# Side-chain swaps in an antibody against ribonuclease VapC9

The site on bacterial ribonuclease VapC9 poses a mixed chemical problem: a glutamate-rich stretch lies beside aromatic, aliphatic and basic side chains. An antibody Fv must cover this surface while compensating for the water it strips from charged groups.

Target: MNSPVRCVVDASVAIKLFIEQEGSEQAEVLFAKLSTGPDTELYVPELFYAECANVLWQYVRRANYPATDAKASLVRLKALALQRVAIPELVNEALDIAIAHNISAYDACYVELSERLKVPLVTADSKLIRALEGTNYQVLSLTTFPPLNSNG

Starting antibody: VH: QVQLVQSGAEVKKPGASVKVSCKASGYTFTNHSINWVRQAPGQGLEWMGWINPNSGNTNYAQKVQGRVTMTADTSTSTAYMDLRSLRSDDTAVYYCARLQFYDDDDSLTYSVVWGQGTTVTVSS VL: DIVMTQTPLSLSVTPGQPASISCKSSQSFRSPFARYRLYWYLQKPGQPPQLLIYEVSKRASGVPDRFSGSGSGTDFTLKISRVEAEDVGIYYCMQRGLWLYTFGQGTKVEIK

Here is the predicted structure of the unmutated complex.
Amino acid sequence: MNSPVRCVVDASVAIKLFIEQEGSEQAEVLFAKLSTGPDTELYVPELFYAECANVLWQYVRRANYPATDAKASLVRLKALALQRVAIPELVNEALDIAIAHNISAYDACYVELSERLKVPLVTADSKLIRALEGTNYQVLSLTTFPPLNSNG
Amino acid sequence: QVQLVQSGAEVKKPGASVKVSCKASGYTFTNHSINWVRQAPGQGLEWMGWINPNSGNTNYAQKVQGRVTMTADTSTSTAYMDLRSLRSDDTAVYYCARLQFYDDDDSLTYSVVWGQGTTVTVSS
Amino acid sequence: DIVMTQTPLSLSVTPGQPASISCKSSQSFRSPFARYRLYWYLQKPGQPPQLLIYEVSKRASGVPDRFSGSGSGTDFTLKISRVEAEDVGIYYCMQRGLWLYTFGQGTKVEIK
């Protein structure tokens, strides 16, 4: 539980820090590892911030989430010590991945970053997980991280 | 419309088991944990545990650890709570509930939803 | 385990008067991201519980603004500025810790 972790995270995971929903505890445990020392590295492509803003906007518009809370959440999100990667570095390979697996180029940026860094992509997006079933990509569901069972 | 519909009332003798069902509709069953909460007559709410239908992971309250099993059948979108070795103080209304406030599915809706409750009476 | 203690356990209130319910936790449960997962429910007679307040002070959809929540640390309060007949029932605070849920004992609110 306290071991350092190196992974790519996406907007579906990060938003759970600020909007209470299924998986919020798992997301909090994962992101709390940023404070345990220099060995924990959470990576995002820079489009991540626009995606988080869009998700927050959808909750404000469709779920009556307070706009002031959405703005504060974005401020806190930007303050997290995430390792950011510029989109132009990813897009050629991301396009190949998107075509091969019929996923969006946005999602493919996360997948390419995971491949390039040789670390898992942790996501709460079940459609993305399903689209990449049977591939060699390291895509982990947030709900499996960390395990809750007391088997060891 | 999100709904949780529970099985009917049960009358049991001490030492028996009871299995209460909770059928979900109106959302993607595997995206949300199902909690079980009970309420003895004239008493407060007592959380019993939850199951994640996607992973099969469970977490049980200490008081019922060892006597309860929570399961989920994704083909029927139904959660189950099986309580064994019943005692008279297990007499209660048993609720299933989705207790997370916001959804993360395509609807982007939010809800806390409770089933209608299932009365379980344990008497000799 | 965290214990949630409500006071009072029973209130008898003249219609139109305020009511205040305290919920005290045995220890802090603030998340690393400065959230308190503290909820208030109302259980009307013969009904399942219904959500009133989430995250200490945020009203659920459709909840009248006469209901307000506040608190931090280990001390939390639900206030009803003017009690109406429809507010009768048992009020519960609930905390959600890491993977665990704990209810307070309940506060029964009645009209005098």

All structures and changes in binding described here are computed, not measured. Antibody residues are labelled heavy or light and numbered sequentially along each chain; unlabelled residues belong to the target. Each design is built on and compared with the baseline, the best sequence so far.

## 1. Heavy 102 and 103, light 54

The swaps are heavy tyrosine 102 to methionine, heavy aspartate 103 to glutamate and light tyrosine 54 to aspartate. In CDR-H3, heavy Tyr102 rests against Ile19, Tyr59, Ala63 and Tyr65, and the heavy Asp103 backbone hydrogen-bonds to Tyr59. Light Tyr54, in the framework, has no stable contact.

Predicted affinity falls sharply, and no reliable pose emerges. Losing the well-packed ring is one plausible cause.

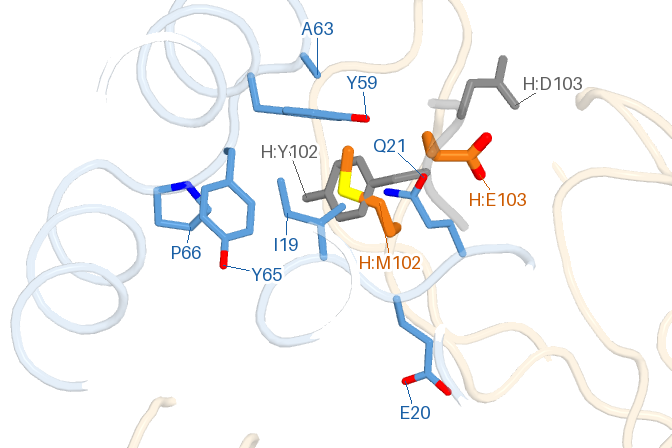
Heavy tyrosine 102 to methionine and aspartate 103 to glutamate near Ile19, Tyr59 and Tyr65, with old side chains gray, new ones orange and target residues blue. The close-ups each come from a single predicted structure, whose polar contacts are dashed; the description keeps to bonds found in a majority of the models.

## 2. Light 31

Light serine 31 to glutamine alters a CDR-L1 residue that grazes Glu28.

The swap is predicted to weaken binding. The pose is uncertain, so contacts offer no explanation.

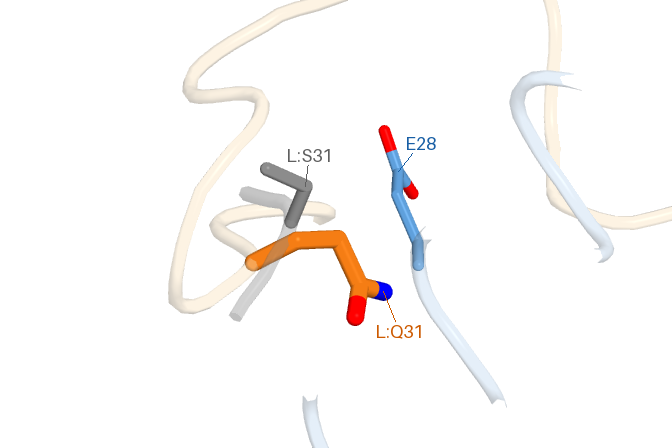
Light serine 31 to glutamine beside Glu28.

## 3. Heavy 101, light 39 and 97

This design combines heavy phenylalanine 101 to leucine, light tyrosine 39 to glycine and light glycine 97 to arginine. Both rings only brush Glu20, and the glycine has no lasting partner.

It underperforms badly in silico, with no dependable placement. Removing and adding bulk may disturb the antibody's own loops.

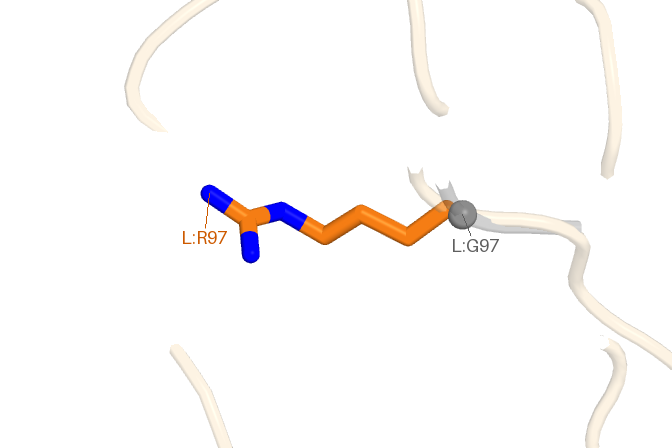
Light glycine 97 to arginine, overlaid on the baseline pose.

## 4. Heavy 57, light 33

Heavy asparagine 57 to isoleucine accompanies light phenylalanine 33 to histidine. The asparagine skims Thr143 and Asn149, while the phenylalanine lies against Leu17, Glu28 and Phe31.

The pair is predicted to be very harmful, and the complex is poorly defined. Polar histidine may suit that largely hydrophobic patch less well, although neither swap is tested alone.

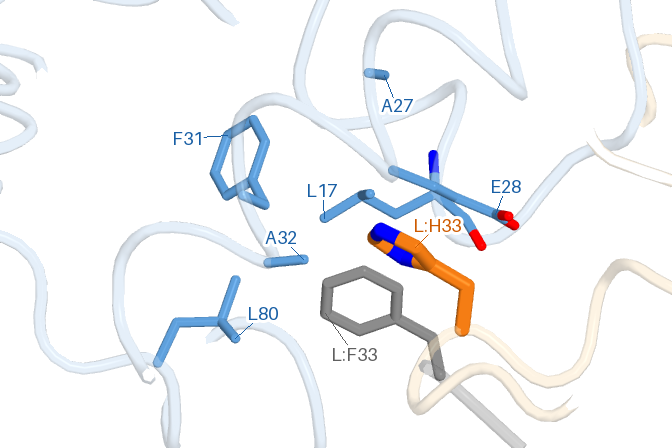
Light phenylalanine 33 to histidine, overlaid on the baseline pose near Leu17, Glu28 and Phe31.

## 5. Light 37 and 99

The swaps are light arginine 37 to histidine and light tryptophan 99 to valine. The arginine forms salt bridges with Glu20 and Glu28; the tryptophan covers Glu25 and Leu148.

Predicted affinity drops steeply. No trustworthy pose results, but lost positive charge and reduced packing surface are both likely costs.

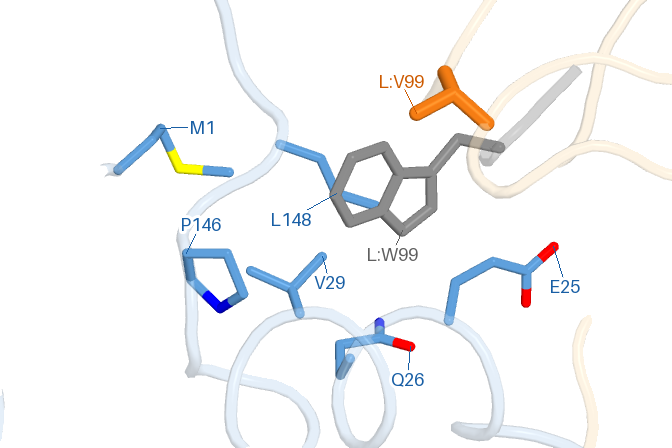
Light tryptophan 99 to valine, overlaid on the baseline pose near Glu25, Val29 and Leu148.

## 6. Heavy 108

Heavy leucine 108 to tyrosine changes a CDR-H3 side chain lying against helical Gln58, Tyr59 and Arg62.

The swap is predicted to strengthen binding and enters the baseline. Tyrosine keeps the same neighbours, and its flat ring probably covers them better. Elsewhere, heavy Asn31 gains a hydrogen bond to Ser126, and light Arg96 loses its salt bridge to Glu20.

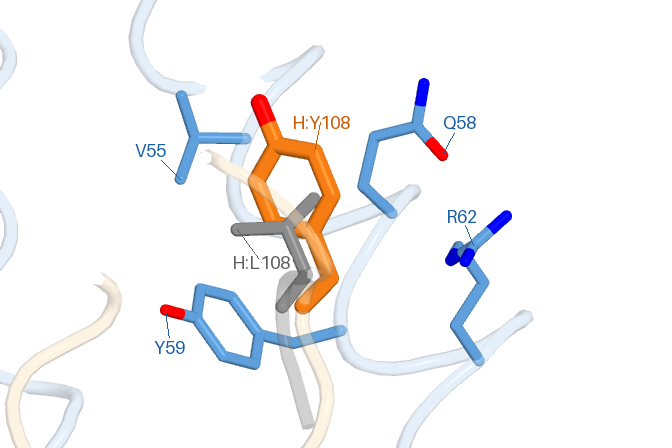
Heavy leucine 108 to tyrosine beside Gln58, Tyr59 and Arg62.

## 7. Heavy 101, 102 and 108

The heavy chain takes phenylalanine 101 to proline, tyrosine 102 to phenylalanine and tyrosine 108 to phenylalanine. In the current baseline model the loop sits differently than at the start: heavy Phe101 contacts Gln21, Glu22 and Tyr59, while heavy Tyr102 reaches Glu22 and Ala124. Heavy Tyr108 lies on the helix.

The modelled interface improves, and all these swaps carry forward. Heavy Pro101 touches Glu20, and heavy Phe102 settles among Ile19, Tyr59, Ala63 and Tyr65, pairing backbones with Glu20. Heavy Phe108 keeps its neighbours, and CDR-H2 gains contacts with Thr143 and Thr144. Proline may stiffen the loop in this arrangement, though its contribution is not isolated.

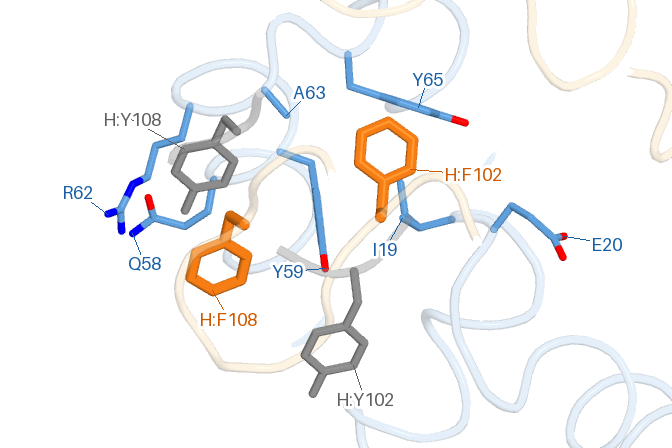
Heavy tyrosines 102 and 108 to phenylalanine near Ile19, Tyr59, Arg62 and Tyr65, with the old antibody overlaid on the new pose.

## 8. Heavy 100, 101 and 102

The heavy swaps are glutamine 100 to valine, proline 101 to phenylalanine and phenylalanine 102 to threonine. The old residues touch Gln21 and Glu22, Glu20, and the patch around Tyr59, respectively.

The modelled interface deteriorates greatly. Heavy Val100 keeps only Gln21, heavy Phe101 takes over Ile19 and Tyr59, and heavy Thr102 hardly reaches the target. Heavy Asp104 loses its salt bridge to Lys16, suggesting that the loop slips out of register.

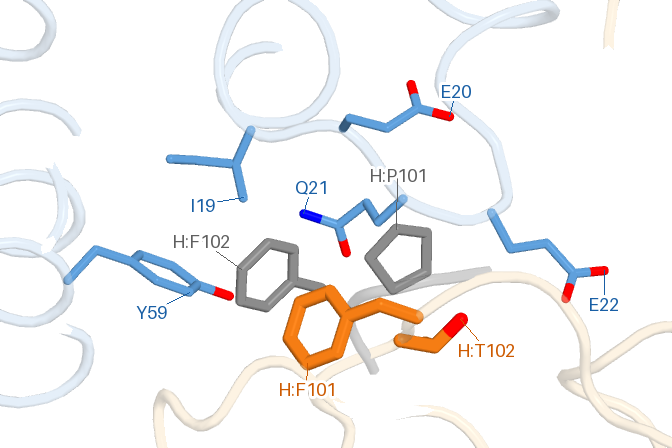
Heavy proline 101 to phenylalanine and phenylalanine 102 to threonine near Ile19, Gln21 and Tyr59, with the old antibody overlaid on the new pose.

## 9. Heavy 100, light 37

Heavy glutamine 100 to lysine joins light arginine 37 to lysine. The glutamine rests on Gln21 and Glu22; the arginine pairs with Glu20 and Glu28.

Predicted affinity rises, making this the baseline. Heavy Lys100 forms salt bridges with Glu20 and Glu25. Light Lys37 keeps Glu20, while light Arg96 picks up Glu28. Added positive charge among the glutamates probably helps, but the gain belongs to the pair.

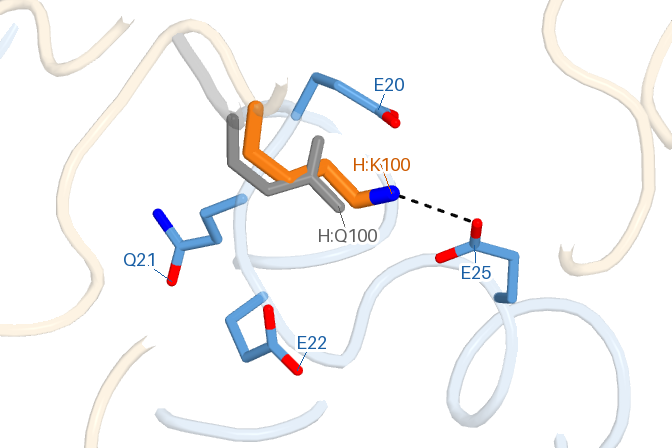
Heavy glutamine 100 to lysine among Glu20, Gln21, Glu22 and Glu25.

## 10. Heavy 103, light 39

This design pairs heavy aspartate 103 to asparagine with light tyrosine 39 to glycine. The aspartate's backbone bonds to Tyr59, and the tyrosine brushes Glu20.

Binding is predicted to weaken greatly. Heavy Asn103 loses that bond, light Gly39 has no stable contact, and the heavy Lys100 bridge to Glu20 disappears. As design 3 also allows, light Tyr39 may support neighbouring loops.

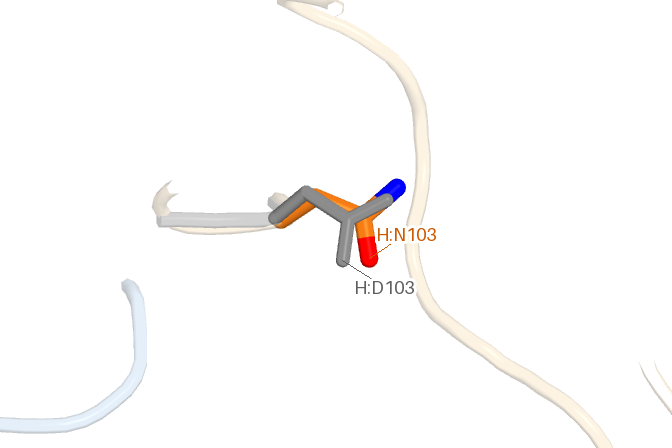
Heavy aspartate 103 to asparagine in close-up.

## 11. Light 54 and 96

The swaps are light tyrosine 54 to aspartate and light arginine 96 to lysine. The tyrosine grazes Tyr65; the arginine bridges Glu20, Glu25 and Glu28.

The design underperforms severely in silico and yields no reliable pose. Lysine may not span the carboxylates as arginine does, but light Asp54, shared with design 1, could also be responsible.

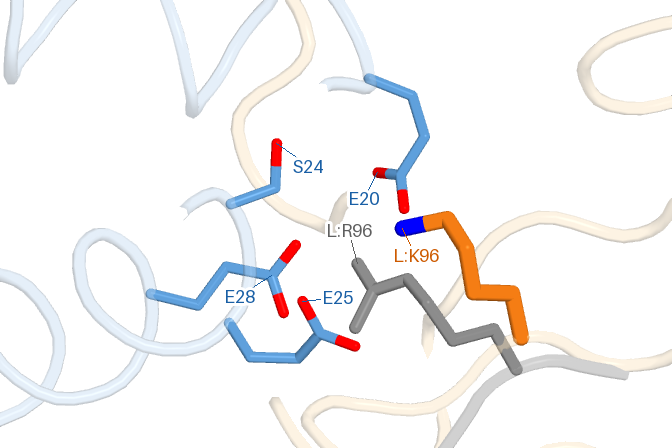
Light arginine 96 to lysine, overlaid on the baseline pose near Glu20, Glu25 and Glu28.

## 12. Heavy 100 and 108

Heavy lysine 100 to valine comes with heavy phenylalanine 108 to leucine. The lysine pairs with Glu20 and Glu25, and the ring covers Gln58, Tyr59 and Arg62.

Predicted affinity falls far below the baseline. The pose shifts: heavy Leu108 keeps the same partners, but heavy Val100 touches only Glu22. Losing the charge and the ring may each contribute.

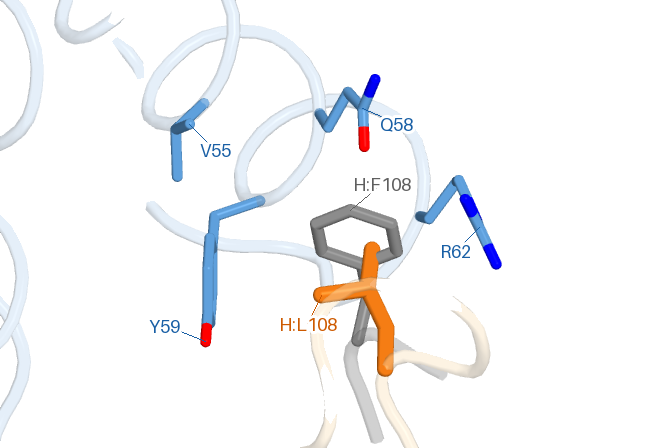
Heavy phenylalanine 108 to leucine beside Gln58, Tyr59 and Arg62.

## 13. Heavy 110, light 98

The swaps are heavy tyrosine 110 to isoleucine and light leucine 98 to tyrosine. The old tyrosine just reaches Ala63; the leucine contacts Glu25 and Val29.

The pair is predicted to be harmless but no help, so the baseline stands. Heavy Ile110 has no steady partner, and light Tyr98 lies on Glu25 and Glu28, apparently an even trade.

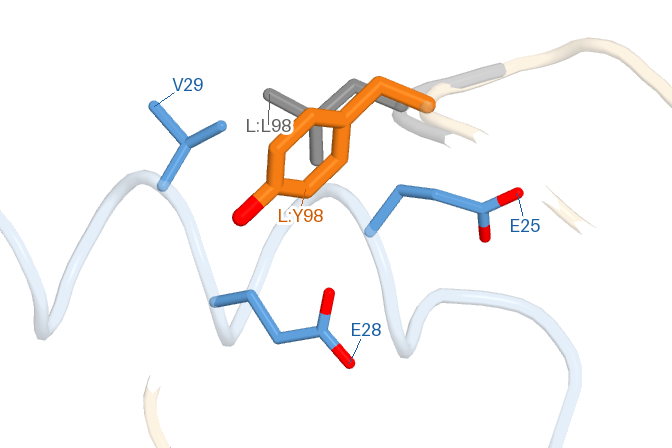
Light leucine 98 to tyrosine near Glu25, Glu28 and Val29.

## 14. Heavy 55, 58 and 100

The heavy chain takes serine 55 to tyrosine, threonine 58 to valine and lysine 100 to arginine. The serine touches Thr144, the threonine skims Pro147, and the lysine bridges Glu20 and Glu25.

The combination is predicted to be strongly harmful. Heavy Arg100 keeps the salt bridges and heavy Tyr55 still meets Thr144, although heavy Val58 lacks stable contact and heavy Asn52 loses its hydrogen bond to Thr143. These small differences do not explain so large a drop.

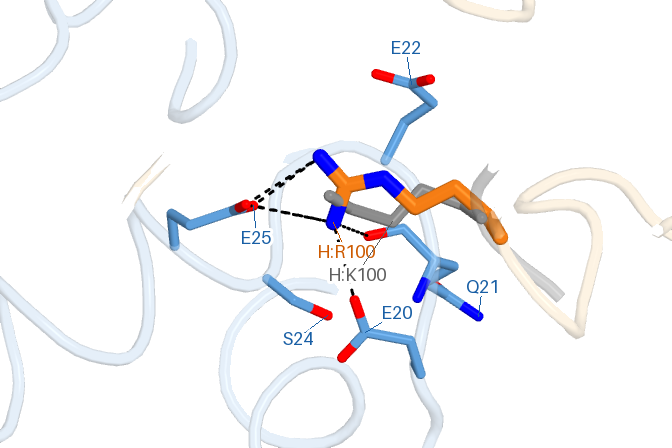
Heavy lysine 100 to arginine near Glu20, Gln21 and Glu25.

## What the target wants from a binder

Design 9 is the best overall and far outperforms the start in silico. It carries heavy Lys100, Pro101, Phe102 and Phe108, with light Lys37.

Final antibody: VH: QVQLVQSGAEVKKPGASVKVSCKASGYTFTNHSINWVRQAPGQGLEWMGWINPNSGNTNYAQKVQGRVTMTADTSTSTAYMDLRSLRSDDTAVYYCARLKPFDDDDSFTYSVVWGQGTTVTVSS VL: DIVMTQTPLSLSVTPGQPASISCKSSQSFRSPFARYKLYWYLQKPGQPPQLLIYEVSKRASGVPDRFSGSGSGTDFTLKISRVEAEDVGIYYCMQRGLWLYTFGQGTKVEIK

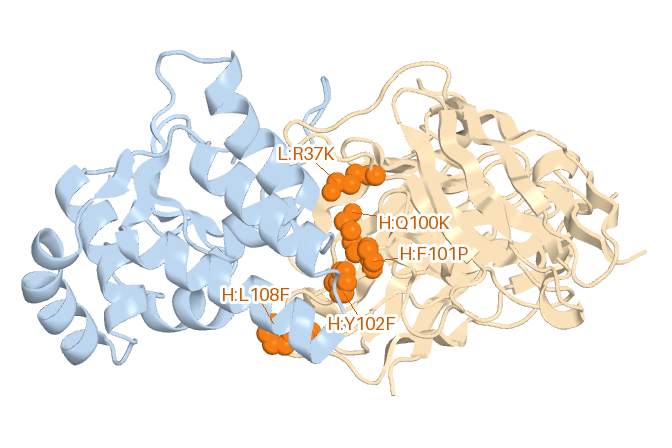
The final complex, with the target pale blue, the antibody pale orange and side chains that differ from the start as orange spheres.

The predictions favor positive side chains facing Glu20, Glu25 and Glu28: lysine at heavy 100 and light 37, and arginine at light 96. They favor aromatic rings around Tyr59 at heavy 102 and 108, alongside proline at heavy 101. Light Phe33 and Trp99 supply further packing, and heavy Asp104 pairs with Lys16.

They disfavor designs that strip these rings or positive charges, or that place glycine at light 39 or aspartate at light 54, and they caution against assuming that lysine and arginine are interchangeable. Most of these preferences are inferred from combined swaps; only the gain from tyrosine over leucine at heavy 108 is isolated.